# Binding determinants on the diiron-binding domain of a rubrerythrin

The target is the rubrerythrin diiron-binding domain-containing protein from Candidatus Bathyarchaeota archaeon.

Target sequence: MLRTTSQVLSLHSNLEETQSSQYIELARRFKVHEETFSGLAKENLRHRDMALRAYREGVTDAFEVGFLAEPLSPDDYGLNETPGDLSGALKTAINNEETAIRLCLDVASSSSELIPDLPETFERLVKRKKRRINRLEEIMERL

Starting binder sequence: MIKVIKLSPNKYRVIYKKSKIVELDVDVKKLSKNKFLFSRTYKGKKREFISSEDDPLGFMDVVDDKEERFAMDDFIDIFFSNGEDKELEEV

Modelled complex:
């Protein structure tokens, strides 16, 4: 169980990095969509940095152990491995974006008041990830 | 609340009102098909950043002020939405 904002930020960072690596592999494998997948991979690292920055800017020198209003289980946020075919890879990528959105929403709702910008930052990530899903769905519609 | 007003083809007014208030004008110069230079003055400092459709969050490299960063994040999202976002208005 994850009980602190620091633990949740670590989980989120790992999720963004893993998903970024998945998109890098898709960009390499599916050259027709290389620009889209490479952009999504880069944006994952931007999302990681946005969250880390919001956390770091909210932490004070005195003490910053923000306990979540409700503990989170890391088992609820696992990403699926993308299969080798384009159609399956897109479906899995969309499902993984939905998992990432769930994590962001749960962090936003469970965040400590000691880090006031964290909920808004994660809500911003949700909005941007929904646009990522739209981009993936557009590719799927042309298959 | 975020509101973006297109004052002219190359100038937008950004009105961001949440925990803090940010109001500023952003000048936009097209550098290439999908890449733009954004110029604005905030708290007496004129700064520029580049954002593109492939890296819309490029402003994060240069925008240090937290409240400005949130305002620019919302503005950039609206700017690249191609009119699908109702927060964009024209004068």
């Amino acid at each position: 169980m994850l009980r602190t904002t620091s633990q949740v930020l670590s989980l989120h960072s790992n999720l963004e990095e893993t998903q970024s690596s998945q998109y890098i592999e898709l960009a390499r494998r599916f050259k027709v969509h290389e620009e889209t997948f490479s952009g999504l991979a880069k944006e994952n690292l931007r999302h990681r940095d946005m969250a880390l920055r919001a956390y770091r800017e909210g932490v004070t020198d005195a003490f910053e152990v923000g306990f979540l209003a409700e503990p989170l289980s890391p088992d609820d946020y696992g990403l699926n491995e993308t299969p080798g075919d384009l159609s399956g890879a897109l479906k899995t990528a969309i499902n993984n974006e939905e998992t990432a959105i769930r994590l962001c929403l749960d962090v936003a709702s469970s965040s400590s008041e000691l880090i006031p910008d964290l909920p808004e930052t994660f809500e911003r990530l949700v909005k941007r990830k929904k646009r990522r899903i739209n981009r993936l769905e557009e590719i799927m519609e042309r298959l | 609340m975020i509101k973006v007003i297109k004052l002219s083809p190359n100038k937008y007014r950004v009105i961001y009102k949440k925990s803090k208030i940010v109001e500023l004008d952003v000048d936009v110069k097209k550098l290439s098909k999908n890449k733009f230079l954004f110029s604005r003055t905030y708290k007496g400092k004129k700064r520029e950043f580049i954002s593109s459709e492939d890296d819309p969050l490029g402003f994060m490299d240069v925008v240090d002020d937290k409240e400005e960063r949130f305002a620019m994040d919302d503005f950039i999202d609206i700017f690249f939405s191609n009119g699908e976002d109702k927060e964009l208005e024209e004068v």

Everything reported here, structures and outcomes alike, is computed: the verdicts come from a model's own estimate of how well the two chains fit together, and no binding has been measured.

## The 54–64 loop and the start of helix 1

The first design carries D54N/L57Q/D64E, three substitutions in the binder's loops, and is predicted to be damaging relative to the starting design. In the start, L57 packs against target R46, M50 and R128, while D64 forms a salt bridge with target R53. Q57 only grazes R46 and R128, and E64 only grazes R53 and E57. N54 does gain hydrogen bonds to target E35 and R135, where D54 sat close to the like-charged E35. A likely reason for the net loss is that polar Q57 replaces a greasy contact, but the three changes are not separated. The starting design remains the best so far.

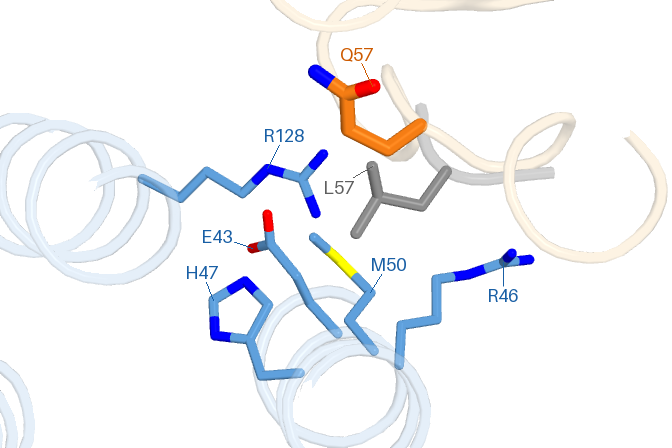
Close-up of L57Q, with the old side chain in gray, the new one in orange and target residues E43, R46, H47, M50 and R128 in blue. Only one of the repeated predictions is pictured each time, with dashes for its possible hydrogen bonds; the text follows the consensus of the predictions, so the two can differ.

The next design combines L57V in the same loop with S81E in helix 2. The pair is predicted to be strongly damaging, and the model no longer settles on a reliable placement for the binder, so the new contacts cannot be read. Before the change, L57 fills space against target R46, M50 and R128, and S81 makes only a slight contact with target R131. Valine is apolar like leucine but smaller, so it may fill that space less well. Glutamate near an arginine would not be expected to clash by charge, and the contacts do not show which substitution matters more. The start is still the design to beat.

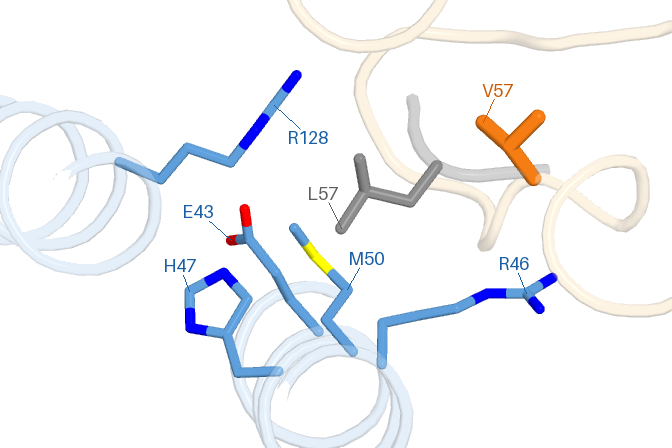
Close-up of L57V laid onto the earlier design's pose, with target residues E43, R46, H47, M50 and R128.

## The acidic and aromatic face of helix 2

D64F/D73N/D77I changes one loop residue and two residues of helix 2. Together they are predicted to be strongly damaging, again without a dependable pose. All three aspartates face basic target residues in the start: D64 pairs with R53, D73 with R124 and R128, and D77 with K127 and R131. D73 also receives support from its backbone, which hydrogen-bonds to R128. The substitutions remove three negative charges from a binder surface that meets a strongly positive one, which plausibly accounts for the loss, though not for each residue's share. The starting design stays in place.

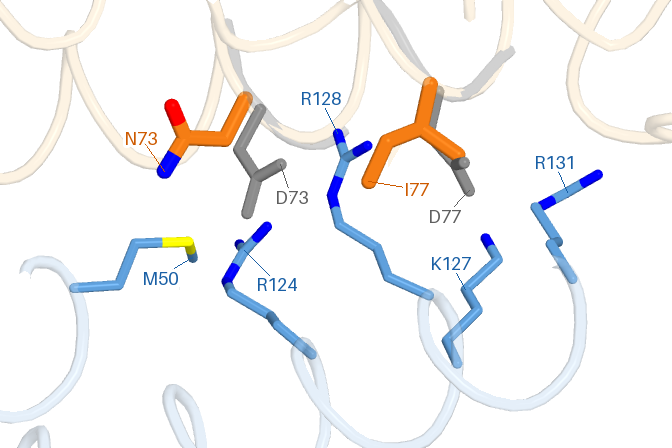
Close-up of D73N and D77I laid onto the earlier design's pose, with target residues M50, R124, K127, R128 and R131.

D61M/F70L pairs a substitution in helix 1 with one in helix 2, and is predicted to be strongly damaging. D61 forms a salt bridge with target R46, which methionine cannot make. F70 packs against target D117, E120 and R124, and its backbone hydrogen-bonds to R124. Leucine keeps the apolar character but loses the flat aromatic ring. Either loss could contribute; with no trustworthy pose for the new design, the two cannot be weighed against each other. Nothing is carried forward.

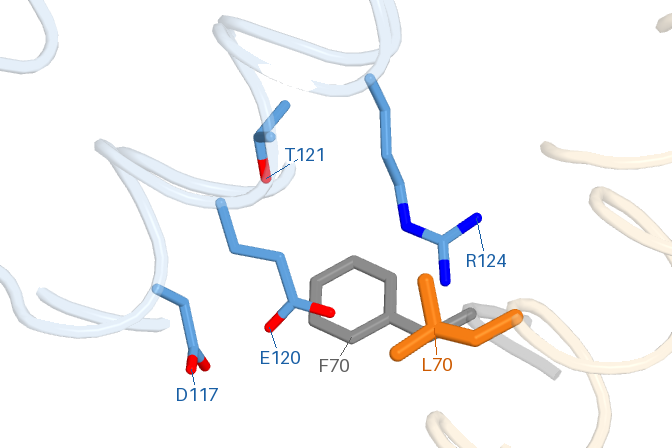
Close-up of F70L, with target residues D117, E120, T121 and R124.

M60S/F70K touches the same two helices and is also predicted to be strongly damaging. M60 lies against target R46, D49 and M50, with its backbone hydrogen-bonded to target R53, and serine offers far less side chain to cover that area. At position 70, lysine replaces the aromatic ring with a flexible positive chain. It could in principle attract target D117 and E120, but it would also sit near R124. The loss of bulk and aromaticity is a reasonable suspicion, yet the model gives no firm arrangement to confirm it. The start remains the best design so far.

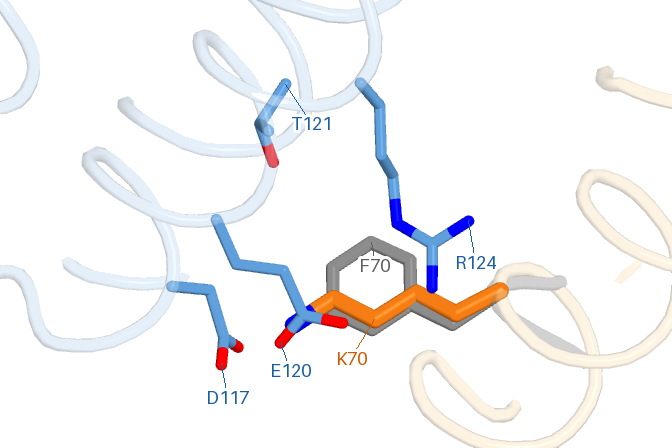
Close-up of F70K laid onto the earlier design's pose, with target residues D117, E120, T121 and R124.

D61Q/R69K is likewise predicted to be strongly damaging, but here the binder's new position can be examined, and it has shifted. Q61 holds no lasting contact in place of the D61 salt bridge to target R46. K69 keeps the salt bridge that R69 made with target E57 and adds one to D117, while giving up the packing against target R53. Elsewhere, binder E53 and D54 take over target K42 from D55. Losing the charge at position 61 may help explain the result, since K69 itself keeps good partners. The starting design is retained.

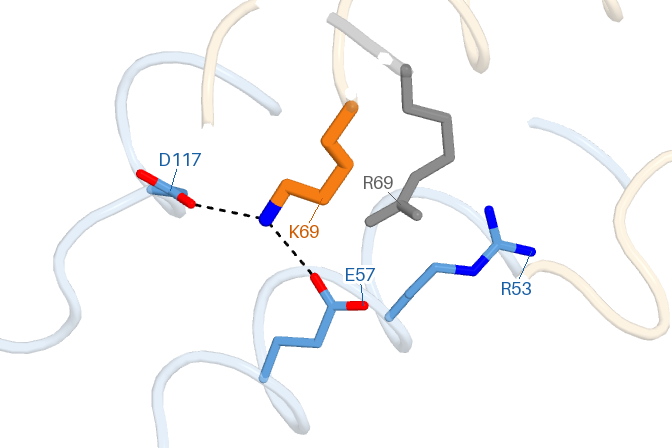
Close-up of R69K, with target residues R53, E57 and D117.

## The loop edge at 53–54 and the neighboring strand

E53R/G58A is predicted to be advantageous, and it becomes the best design so far. E53, in a binder loop, has no lasting contact in the start. R53 reaches the end of the target: its backbone hydrogen-bonds to R135, its side chain packs there despite the like charge, and it forms a salt bridge with E138. A58, at the start of helix 1, brushes target R46 much as G58 did. Nearby, P56 now rests against target E43, while L57 gives up its contact with R128. The new contacts around R53 are a plausible source of the gain, although G58A is not tested apart from it.

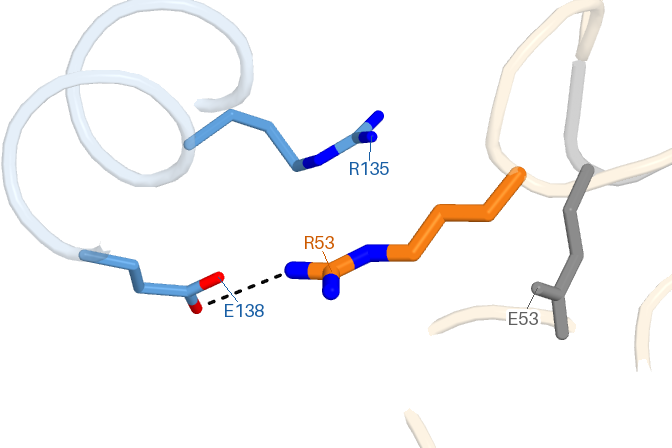
Close-up of E53R, with target residues R135 and E138.

From this new reference, Y16F/K18E/D54E is predicted to be damaging. Y16, on strand 2, loses its hydrogen bond to target R124 when it becomes phenylalanine, which only skims that residue. K18 had a slight contact with target E120, and E18 has none. D54 formed a salt bridge with target R135 while sitting near the like-charged E35; E54 keeps the unfavorable neighbor and loses the favorable one. Binder R53 also loses its side-chain contacts with R135 and E138. The result fits a poorer balance of polar contacts, spread over three substitutions, and the design with R53 and A58 is kept.

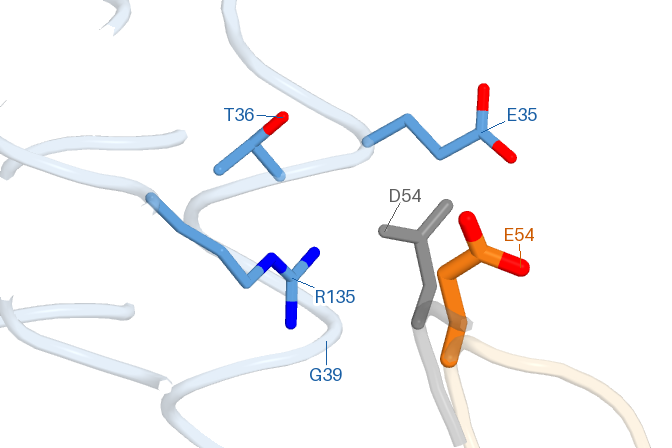
Close-up of D54E, with target residues E35, T36, G39 and R135.

## Single charges facing the basic helices

D77K, alone in helix 2, is predicted to be strongly damaging. D77 forms salt bridges with target K127 and R131. Lysine reverses the charge, so attraction to two basic residues would be expected to turn into repulsion. No credible pose emerges for the new design. Because nothing else changes, this loss can be assigned to position 77, and the best design so far is unchanged.

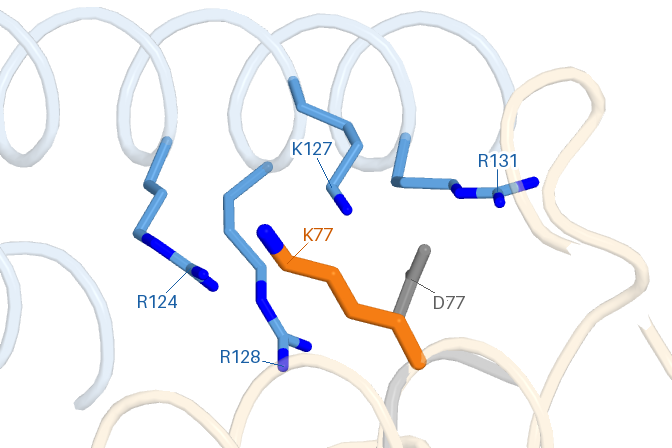
Close-up of D77K laid onto the earlier design's pose, with target residues R124, K127, R128 and R131.

D55Q, a single substitution in the loop before helix 1, is also predicted to be strongly damaging. D55 packs against target K42 and forms salt bridges with both K42 and R46. Glutamine is polar and slightly longer but carries no charge, so it cannot replace those salt bridges, which is the likeliest reading of the loss. The model does not place the altered binder with confidence. The reference still carries D55.

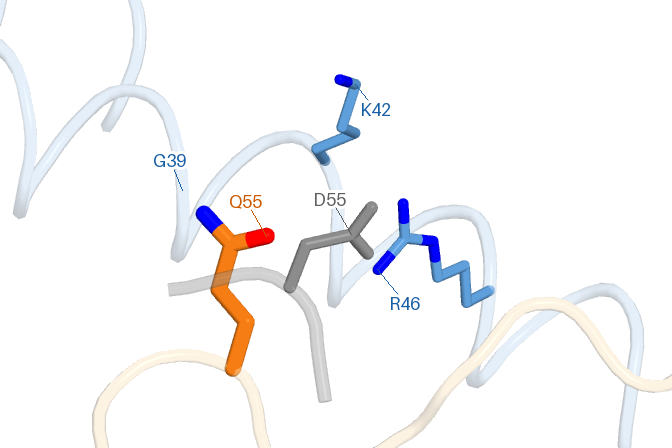
Close-up of D55Q, with target residues G39, K42 and R46.

R53Q returns to the residue introduced two steps into the loop edge, and it is predicted to be tolerated, with essentially no change. Q53 keeps the backbone hydrogen bond to target R135. It gives up the arginine's packing there and the salt bridge with E138, but also the closeness of two positive charges. Those losses and that relief may roughly cancel. Without an improvement, R53 stays in the best design so far.

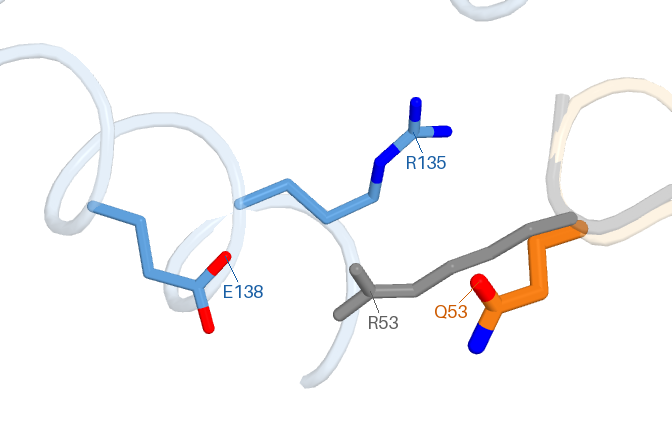
Close-up of R53Q, with target residues R135 and E138.

D54P, again a single change, is predicted to be strongly damaging. D54 has a salt bridge with target R135 and an unfavorable neighbor in E35. P54 packs against E35 but has no side-chain group to pair with R135. Binder R53 also loses its packing on R135 and its salt bridge with E138, while L57 regains R128 and the V63 backbone gains a hydrogen bond to target R53. Loss of the polar link to R135 probably contributes, but the contacts alone do not explain so large a drop. D54 is retained.

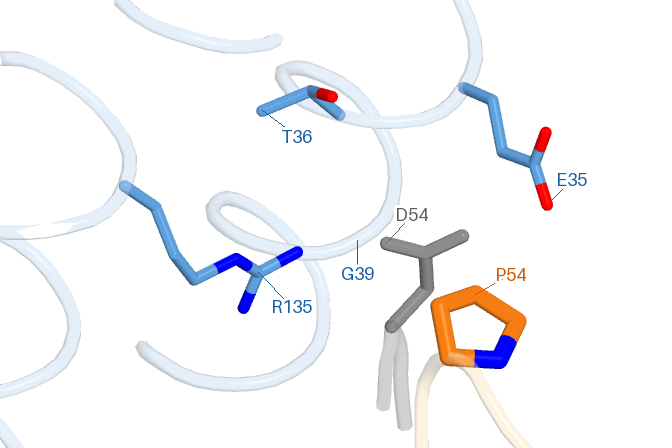
Close-up of D54P, with target residues E35, T36, G39 and R135.

## From the leucine contact to the far end of helix 2

L57K/K66S is predicted to be strongly damaging. L57 packs against target R46, and a lysine there would bring a positive charge toward a positive residue. In helix 2, K66 packs against target D117 and forms a salt bridge with it; serine is short and uncharged, so that pairing would be lost. Both changes run against the local chemistry, but they come together and no reliable pose shows their separate effects. The previous best stands.

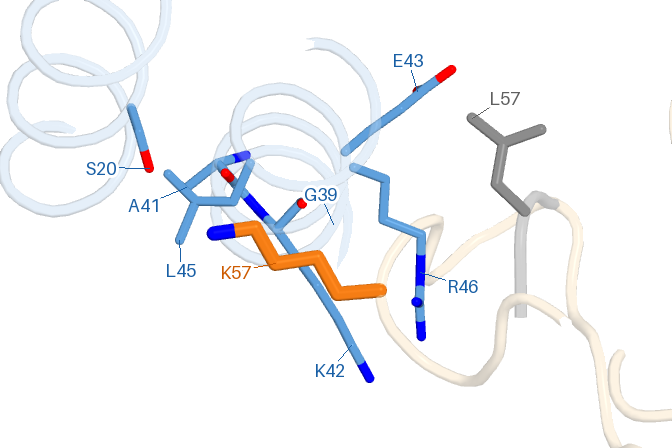
Close-up of L57K laid onto the earlier design's pose, with target residues S20, G39, A41, K42, E43, L45 and R46.

S81Y, alone near the end of helix 2, is predicted to be advantageous and is carried forward as the new best design so far. S81 has no lasting contact with the target, whereas Y81 packs against R131. The larger aromatic side chain probably helps by covering surface that serine leaves empty. Other contacts move too: L57 regains R128 and the D64 backbone hydrogen-bonds to target R53, while D77 loses its salt bridge with K127 and K86 comes near that same like-charged residue.

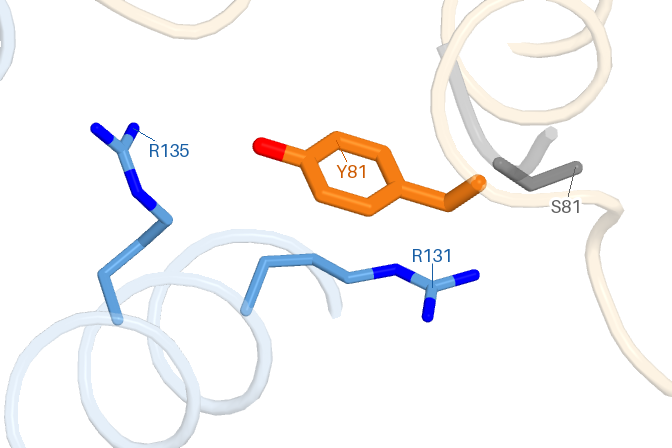
Close-up of S81Y, with target residues R131 and R135.

## Helix 1 and the basic patch revisited

M60K/D61N/D64E, built on the design with Y81, is predicted to be strongly damaging. M60 packs against target D49 and M50, D61 forms a salt bridge with R46, and D64 holds target R53 through both a salt bridge and its backbone. Asparagine removes the charge that pairs with R46, while glutamate keeps its charge on a longer side chain. Weakened pairing at position 61 is one possible cause, but the model offers no dependable pose and the three effects stay entangled. The best design so far does not change.

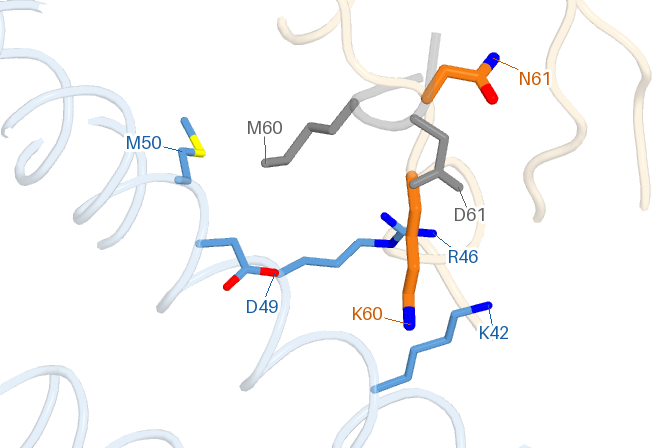
Close-up of M60K and D61N laid onto the earlier design's pose, with target residues K42, R46, D49 and M50.

D54A is predicted to be damaging on its own. Alanine removes the like charge near target E35, but also the salt bridge with R135, and A54 merely brushes G39. The backbone of binder R53 loses its hydrogen bond to R135, and P56 leaves E43. Gains elsewhere, a backbone hydrogen bond from M60 to target R53 and a salt bridge from D77 to K127, do not make up the difference. The small apolar side chain cannot hold R135, which is the simplest inference. D54 remains.

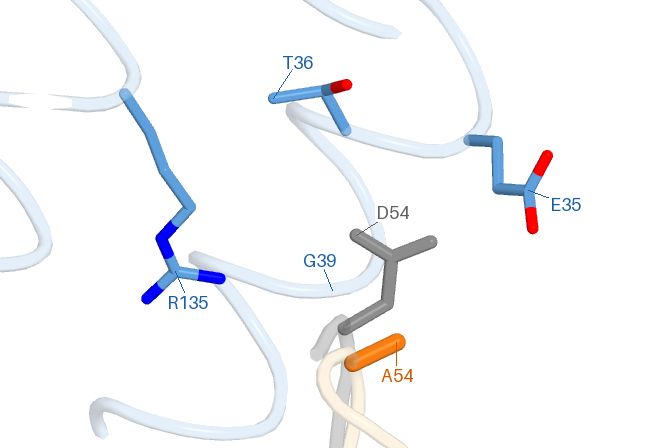
Close-up of D54A, with target residues E35, T36, G39 and R135.

D64A/D74Y/D77F is predicted to be strongly damaging. The three aspartates form salt bridges with target R53, with R124 and K127, and with R131, respectively. None of the replacements carries a negative charge, so the binder gives up several attractions at once. The added aromatic rings evidently do not compensate in the model, which finds no convincing placement. The individual contributions remain unknown, and all three aspartates stay.

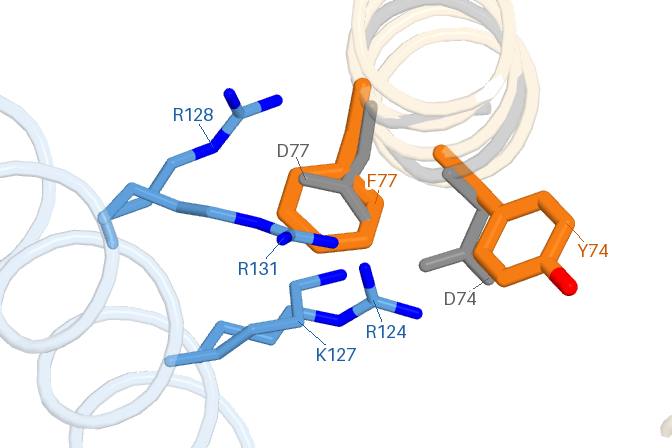
Close-up of D74Y and D77F laid onto the earlier design's pose, with target residues R124, K127, R128 and R131.

M60Q, a lone substitution in helix 1, is predicted to be tolerated, leaving the outcome about level. Q60 still packs against target M50, loses D49, and gains a backbone hydrogen bond to target R53. Around it, K18 trades its salt bridge with E120 for closeness to R124, S19 hydrogen-bonds to E120, and K20 pairs with D117; binder R53 loses its backbone hydrogen bond to R135. Glutamine is similar in size to methionine, which may be why much of the local contact survives. M60 is kept.

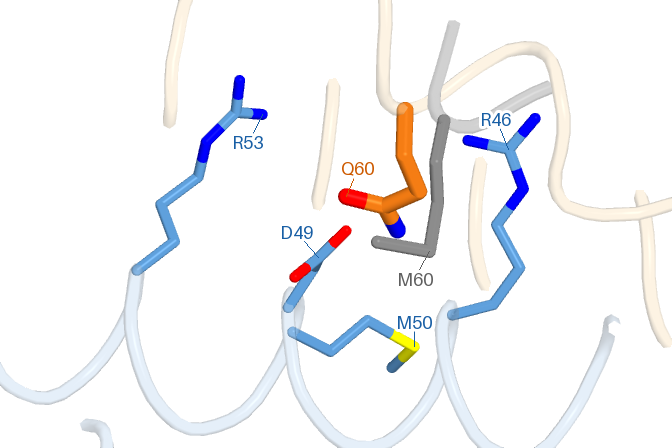
Close-up of M60Q, with target residues R46, D49, M50 and R53.

D54N/F70Y/N82S is predicted to be advantageous and replaces the best design so far. N54 exchanges the salt bridge with target R135 for a hydrogen bond and no longer places a negative charge near E35. Y70 packs against E120 and R124 just as F70 did, and neither N82 nor S82 has a lasting contact. Two close approaches between like charges also disappear, R53 with R135 and K86 with K127. Relief of charge repulsion is a plausible reason for the gain, but the three substitutions are not tested separately.

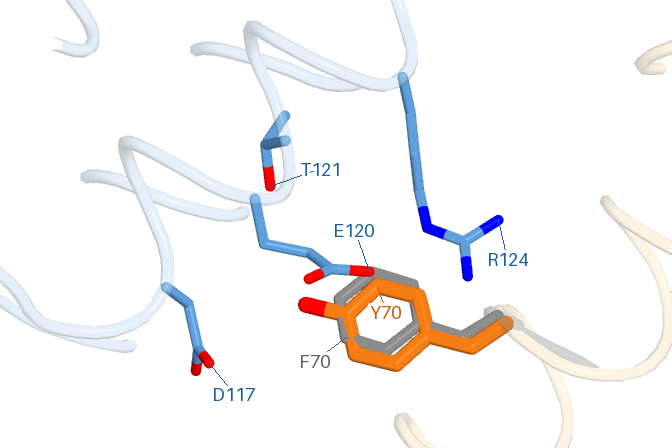
Close-up of F70Y, with target residues D117, E120, T121 and R124.

## The resulting interface

This last design is the overall best, and it is predicted to be far better than the start. It differs by E53R, D54N, G58A, F70Y, S81Y and N82S.

Final binder sequence: MIKVIKLSPNKYRVIYKKSKIVELDVDVKKLSKNKFLFSRTYKGKKREFISSRNDPLAFMDVVDDKEERYAMDDFIDIFFYSGEDKELEEV

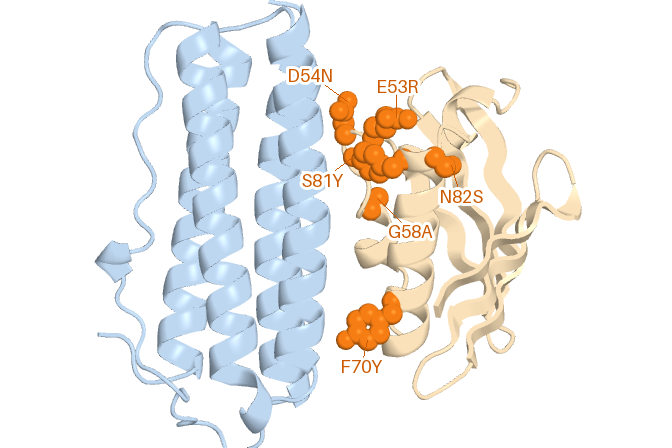
The whole final complex, with the target in pale blue, the binder in pale orange and the side chains that differ from the start as orange spheres.

## What this target favors in a binder

The predictions favor an acidic binder surface against the target's basic helices. The clearest cases are D55, facing K42 and R46, and D77, facing R131: single changes to glutamine and lysine, respectively, are strongly damaging. D61, D64, D73 and D74 also pair with basic residues, and every design that alters them fares worse, but always alongside other changes. Keeping them acidic is the cautious choice, and at position 64 aspartate is the only acid not linked to a loss.

Position 54 favors a side chain that can hold R135 without a negative charge beside E35. Asparagine appears in the best design, though also in an unsuccessful combination; alanine and proline fail on their own. At 53, arginine and glutamine are about equal, so the backbone contact with R135 may matter more than the arginine side chain.

Position 57 appears to want leucine's apolar bulk, since valine, glutamine and lysine all occur in losing combinations. Position 60 accepts methionine or glutamine, while serine and lysine appear only in losing sets. Position 70 seems to suit an aromatic ring, either phenylalanine or tyrosine, and Y81 gains from covering R131. K66 and R69 have well-matched acidic partners in D117 and E57, but their individual importance is not isolated.

What the predictions advise against is placing positive charge toward the basic helices, stripping out several aspartates together, or trimming the side chains that cover the target's surface.